# Reading an antibody interface with a HARE-type helix-turn-helix protein

The target is an HTH HARE-type domain-containing protein, or possibly one domain of it: MSKYDQAAIEAVELIYQGATNSPVEAWDIATSELFGKGSWGQKKGCPKNAFLGLCEEGCIEGIPKGLYNTRRKSKNKDYAIKAVKLIKVQPNLLENIKELWNKVTNNSGISHNHQMDVVKALSKKNYIQG

The starting binder is an antibody Fv: VH: QVQLQESGPGLVKPSETLSLTCTVSGFTDRTRFVHWVRQAPGKGLEWLGVIASNGYANYNTPFTSRLTISVDTSKNQFSLKLSSVTAADTAVYYCARARRFGFAHWGQGTLVTVSS VL: EIVLTQSPDFQSVTPKEKVTITCRASQSVGTNLHWYQQKPDQSPKLLIKHADQSASGIPSRFSGSGSGTDFTLTINSLEAEDAATYYCQQSYSTQTTFGQGTKLEIK

The site is largely helical. It includes the target's stretch from Glu13 to Gln17, the loop from Gly18 to Asn21, and nearby Ile29, Glu33, Glu61 and Lys125. VH supplies most of the contacts, while VL Thr94 rests against that loop.

All structures and binding outcomes here are computational estimates, and none has been measured. Binder residues are marked VH or VL and numbered sequentially along each chain. Each design is compared with the reference, the best design so far, which at first is the starting Fv.

## CDR-H3 and the region around target Gln17

Does VH R100L weaken or strengthen the binder's grip? It is predicted to weaken it greatly. VH Arg100 lies against target Tyr16 and Tyr127, forms a salt bridge with target Glu61 and hydrogen-bonds to the backbone of target Asn126. With leucine, no reliable bound arrangement emerges. Leucine offers neither a charge nor a side-chain hydrogen-bond donor, which probably accounts for the loss.

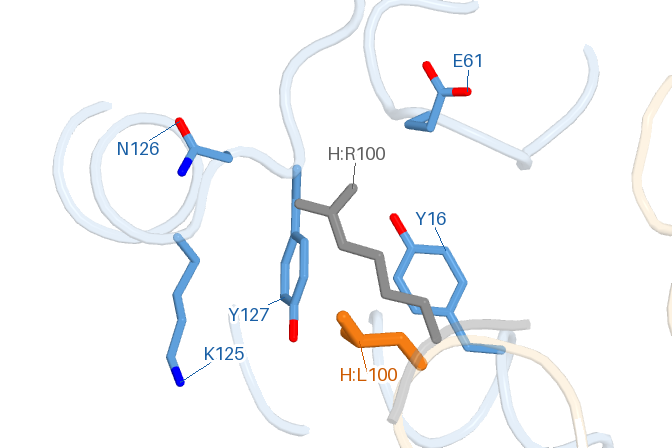
VH R100L is shown with the old side chain in gray, the new one in orange, and target Tyr16, Glu61, Lys125, Asn126 and Tyr127 in blue. Dashes in these pictures mark polar contacts in a single prediction; the text goes by what most predictions agree on, which may be fewer bonds.

Is VH A98Y likely to gain or lose affinity? It is expected to lose a great deal. VH Ala98 hydrogen-bonds to target Gln17 through its backbone, and the tyrosine design cannot be placed on the target with confidence. Tyrosine has the same backbone groups, so the likely trouble is size: its ring may keep the loop from approaching closely.

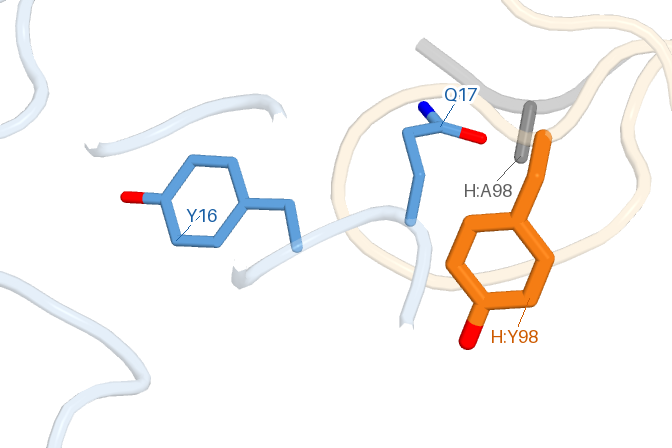
VH A98Y is laid onto the earlier design's pose, beside target Tyr16 and Gln17.

VH R99E: keep or toss? Keep, because predicted binding improves greatly. VH Arg99 holds a positive charge close to another on target Lys125. Glutamate removes that pairing, and its backbone hydrogen-bonds to target Gln17. No salt bridge to the lysine appears, so relief from repulsion, perhaps with a better-seated loop, is the plausible explanation. The design with R99E becomes the reference.

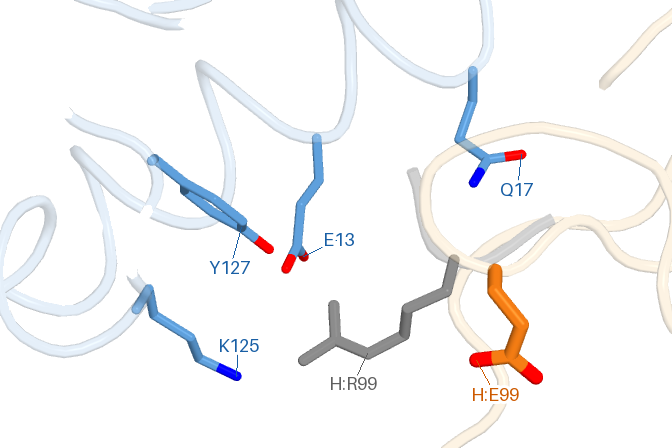
VH R99E is shown with target Glu13, Gln17, Lys125 and Tyr127.

Does VH H35Y loosen or tighten the hold on the target? The modelled hold is far looser. VH His35, in CDR-H1, hydrogen-bonds to target Gln17, whereas tyrosine leaves the complex without a dependable structure. The longer side chain probably cannot put its polar group in the same spot, and it may crowd a glutamine that CDR-H3 also engages.

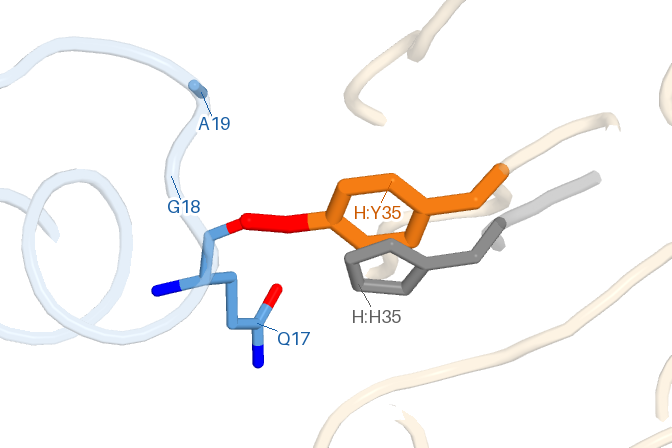
VH H35Y appears beside target Gln17, Gly18 and Ala19.

## CDR-H2 and CDR-H3 on the flanks of the site

Should VH Y56V gain or lose affinity? It is predicted to lose affinity. In the reference, VH Tyr56 touches target Ala19 and Ile29 and hydrogen-bonds to target Glu25. Valine retains only the isoleucine contact, and VH Val50 also loses touch with target Ala19. A short, branched side chain seems unable to span this patch, and it has no hydroxyl for the glutamate.

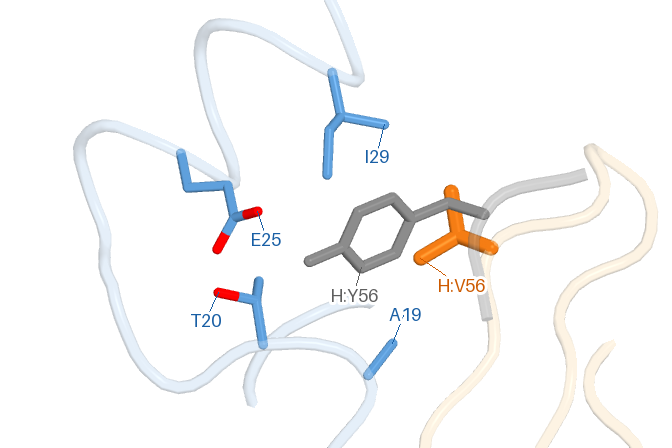
VH Y56V is shown with target Ala19, Thr20, Glu25 and Ile29.

Keep or toss VH R100L, now alongside VH Glu99? Toss, as computed binding again falls sharply. In this reference, VH Arg100 still meets target Tyr16, Tyr127 and Glu61, although its hydrogen bond goes to the backbone of target Lys125. Leucine once more yields no convincing complex. The improvement next door evidently cannot make up for losing the arginine.

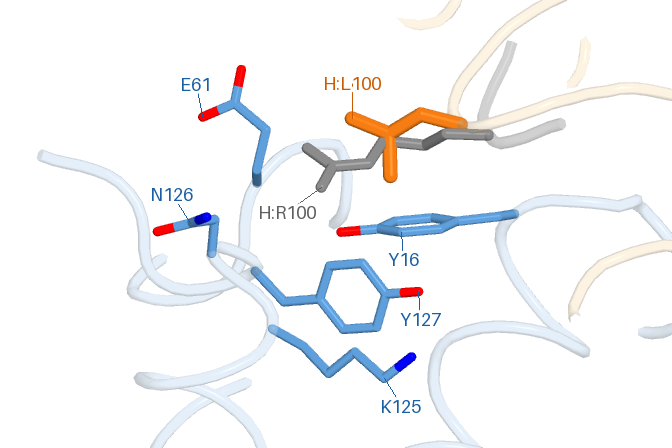
VH R100L is drawn with target Tyr16, Glu61, Lys125, Asn126 and Tyr127.

Does VH F101Y weaken or strengthen the grip? Neither, as the predicted grip is essentially unchanged. VH Phe101 rests against target Glu61, and tyrosine keeps that contact while adding a hydrogen bond to the same residue. The new bond may only repay the cost of taking both polar groups away from water. The reference keeps phenylalanine.

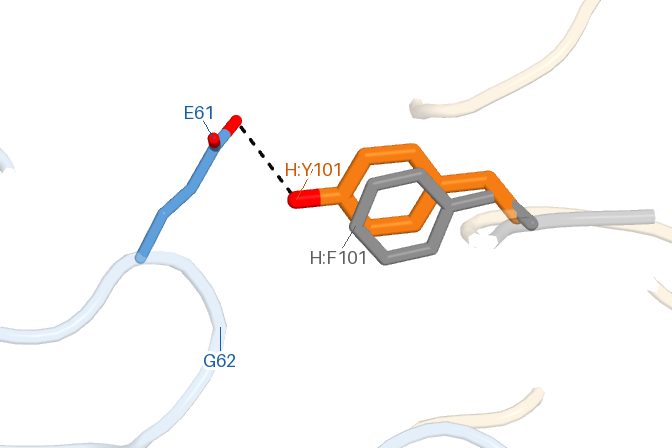
VH F101Y appears next to target Glu61 and Gly62.

Is VH N54D more likely to gain affinity or lose it? A large loss is predicted. VH Asn54 sits against target Glu33, and with aspartate the binding arrangement becomes uncertain. The two side chains are almost the same shape, which points to charge as the cause. Aspartate would bring a negative group up to an already acidic surface.

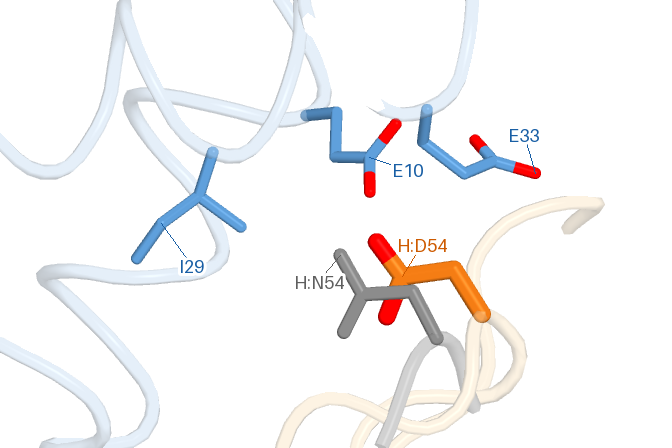
VH N54D is shown with target Glu10, Ile29 and Glu33.

## CDR-H1 along the target helix, and outlying CDR-L2

VH F33R: keep or toss, as far as binding goes? Toss, since modelled binding is much worse. VH Phe33 covers target Glu13, Leu14 and Gln17, but the arginine design finds no trustworthy fit. Although a nearby glutamate could in principle attract arginine, a flexible, charged chain is probably a poor substitute for a flat ring on this helix surface.

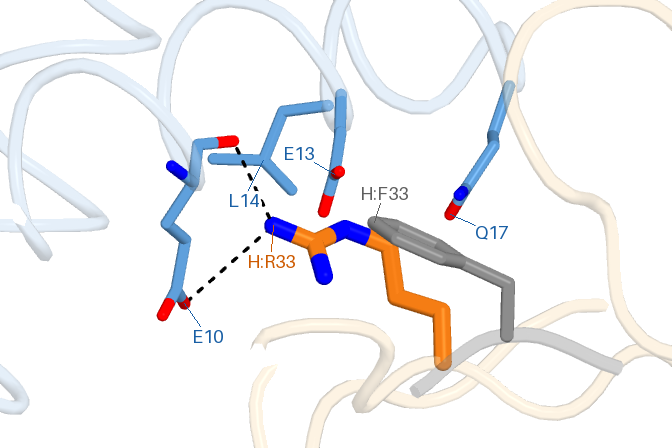
VH F33R is drawn beside target Glu10, Glu13, Leu14 and Gln17.

Does VH R32V make the grip weaker or stronger? Neither, for computed binding stays about level. VH Arg32 contacts target Glu10 and forms a salt bridge with it, while valine makes no lasting contact. However, VH Asn54 picks up a hydrogen bond to the same glutamate, which may offset the loss. The substitution is not carried forward.

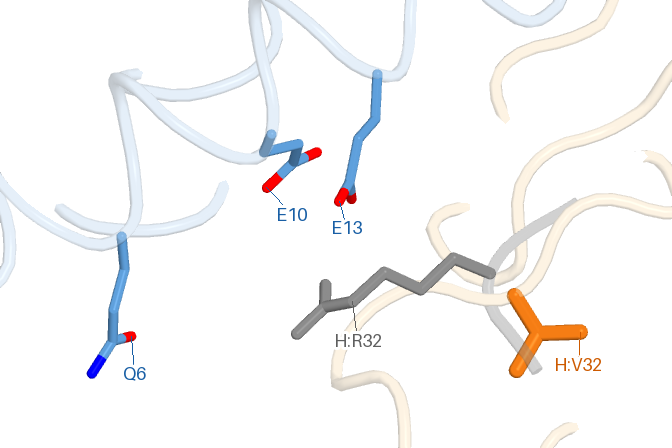
VH R32V is shown with target Gln6, Glu10 and Glu13.

Would VH T31L gain or lose affinity? It is expected to gain. VH Thr31 has no consistent contact with the target, whereas leucine reaches target Glu10 and Leu14. Its longer, nonpolar side chain probably buries more of the helix surface. The gain comes even though VH Asp29 now lies near the like charge of target Glu13. T31L joins R99E in the reference.

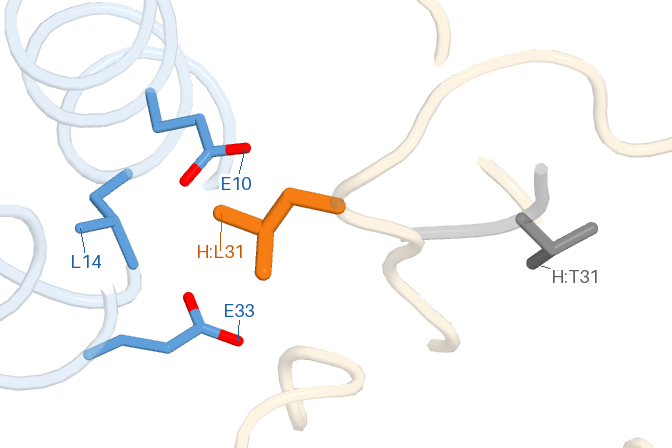
VH T31L is shown with the old binder laid onto the new pose, near target Glu10, Leu14 and Glu33.

Is VH F33M one to keep or to toss? Toss it, because predicted binding worsens greatly. Methionine touches target Glu13, Leu14 and Gln17, just as phenylalanine does. Nearby, the VH His35 hydrogen bond moves from the side chain of target Gln17 to its backbone, VH Ala98 gains contact with that glutamine, and VH Val50 meets target Ala19. These contacts do not readily explain so large a drop. Taken with F33R, the result suggests that the rigid aromatic ring itself matters.

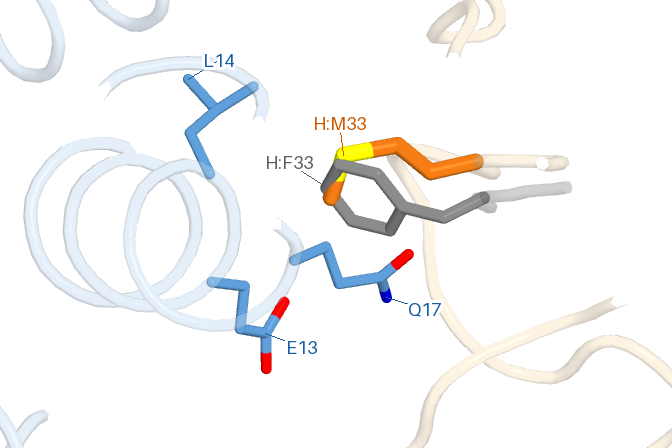
VH F33M appears with target Glu13, Leu14 and Gln17.

Does VL D52S weaken or strengthen the hold? Neither, as the modelled hold is about the same. This CDR-L2 position makes no persistent contact with the target as either aspartate or serine, so its charge probably has little to act on. The reference keeps aspartate.

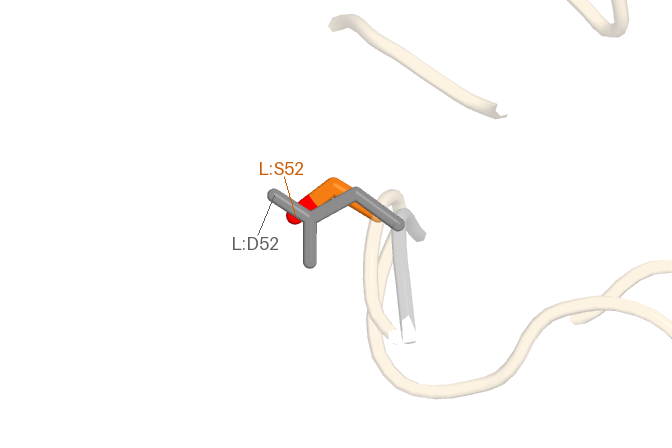
VL D52S is shown with no target residue near enough to draw.

Is VH L31H likely to raise or lower affinity? It is predicted to lower it sharply. VH Leu31 lies against target Glu10 and Leu14. Histidine keeps the glutamate contact and adds a hydrogen bond there, but loses target Leu14, while VH Phe101 gains a contact with target Gly62. Threonine also misses target Leu14, so nonpolar contact with that residue appears to be what this position rewards.

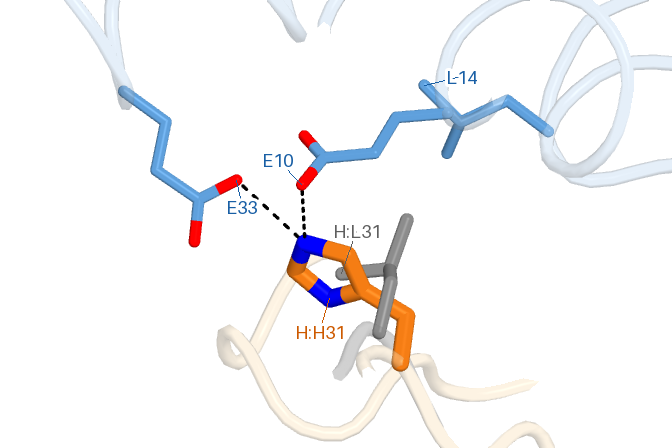
VH L31H is drawn with target Glu10, Leu14 and Glu33.

## CDR-H3 near target Tyr16

VH G102A: keep or toss? Keep, as computed binding improves. Neither residue makes a stable contact with the target, so the effect seems indirect. VH Arg97 gains a salt bridge with target Glu13, VH His35 adds a hydrogen bond to the backbone of target Gln17, and VH Val50 regains target Ala19, while VH Phe101 leaves target Glu61. Alanine is less flexible than glycine and may settle the loop into a more suitable shape. G102A enters the reference.

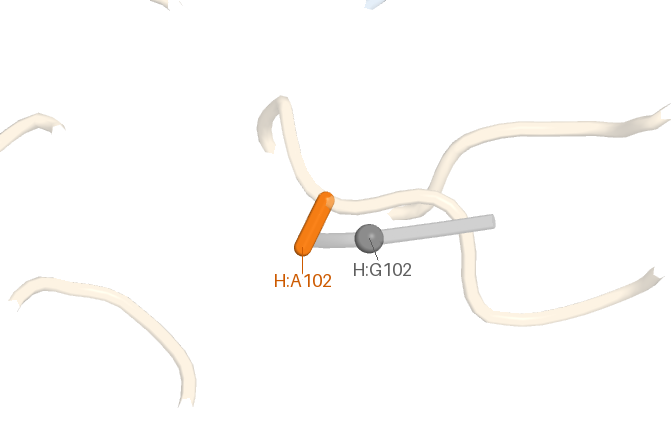
VH G102A is shown with no target residue within drawing range.

Does VH F101N slacken or strengthen the grip? The predicted grip is far weaker. In this reference, VH Phe101 nestles against target Ile15, Tyr16 and Gly62 and shares a backbone-to-backbone hydrogen bond with that tyrosine. Asparagine keeps this bond and adds others to the backbones of target Ile15 and Tyr16, but its packing shrinks to the tyrosine alone. The salt bridge from VH Arg97 to target Glu13 also disappears, while VH Arg30 gains contact with target Gln6. Since F101Y is tolerated in an earlier reference, an aromatic ring probably matters more here than extra hydrogen bonds.

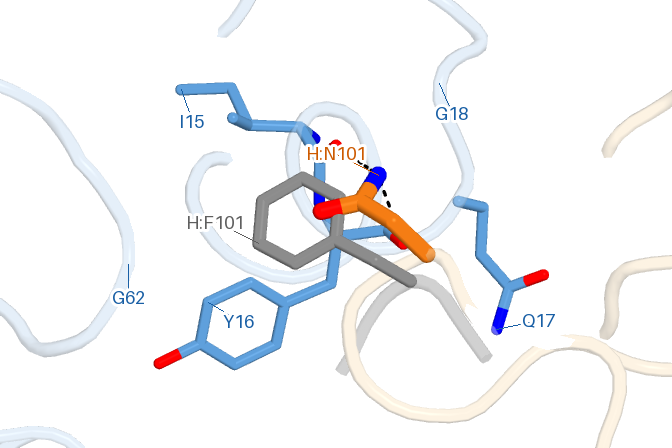
VH F101N appears with target Ile15, Tyr16, Gln17, Gly18 and Gly62.

## The interface as a whole

The best design in the series combines VH T31L/R99E/G102A and is predicted to bind far better than the starting Fv, with a confidently modelled interface.

Its sequence is: VH: QVQLQESGPGLVKPSETLSLTCTVSGFTDRLRFVHWVRQAPGKGLEWLGVIASNGYANYNTPFTSRLTISVDTSKNQFSLKLSSVTAADTAVYYCARAERFAFAHWGQGTLVTVSS VL: EIVLTQSPDFQSVTPKEKVTITCRASQSVGTNLHWYQQKPDQSPKLLIKHADQSASGIPSRFSGSGSGTDFTLTINSLEAEDAATYYCQQSYSTQTTFGQGTKLEIK

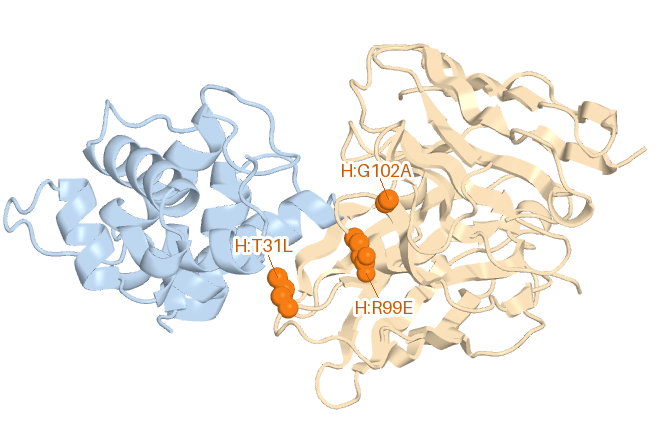
The whole final complex is shown with the target in pale blue, the binder in pale orange, and the side chains that differ from the start as orange spheres.

The predictions favor a binder that surrounds target Gln17 with hydrogen bonds and covers the adjoining helix with nonpolar side chains. That means histidine at VH 35, a small residue at VH 98, phenylalanine at VH 33 and a leucine at VH 31 that reaches target Leu14.

On one flank, they favor arginine at VH 100 to pair with target Glu61, and an aromatic ring at VH 101 beside target Tyr16. On the other, they favor tyrosine at VH 56 across target Ala19, Glu25 and Ile29, with neutral asparagine at VH 54. Glutamate at VH 99 and alanine at VH 102 seem to help without direct side-chain contacts, while VH 32 and VL 52 tolerate the substitutions tried.

The predictions argue against a positive charge at VH 99 near target Lys125, a negative charge at VH 54 near target Glu33, and bulky tyrosines at VH 35 or 98. They also disfavor giving up nonpolar packing at VH 31 or 101 in exchange for additional hydrogen bonds.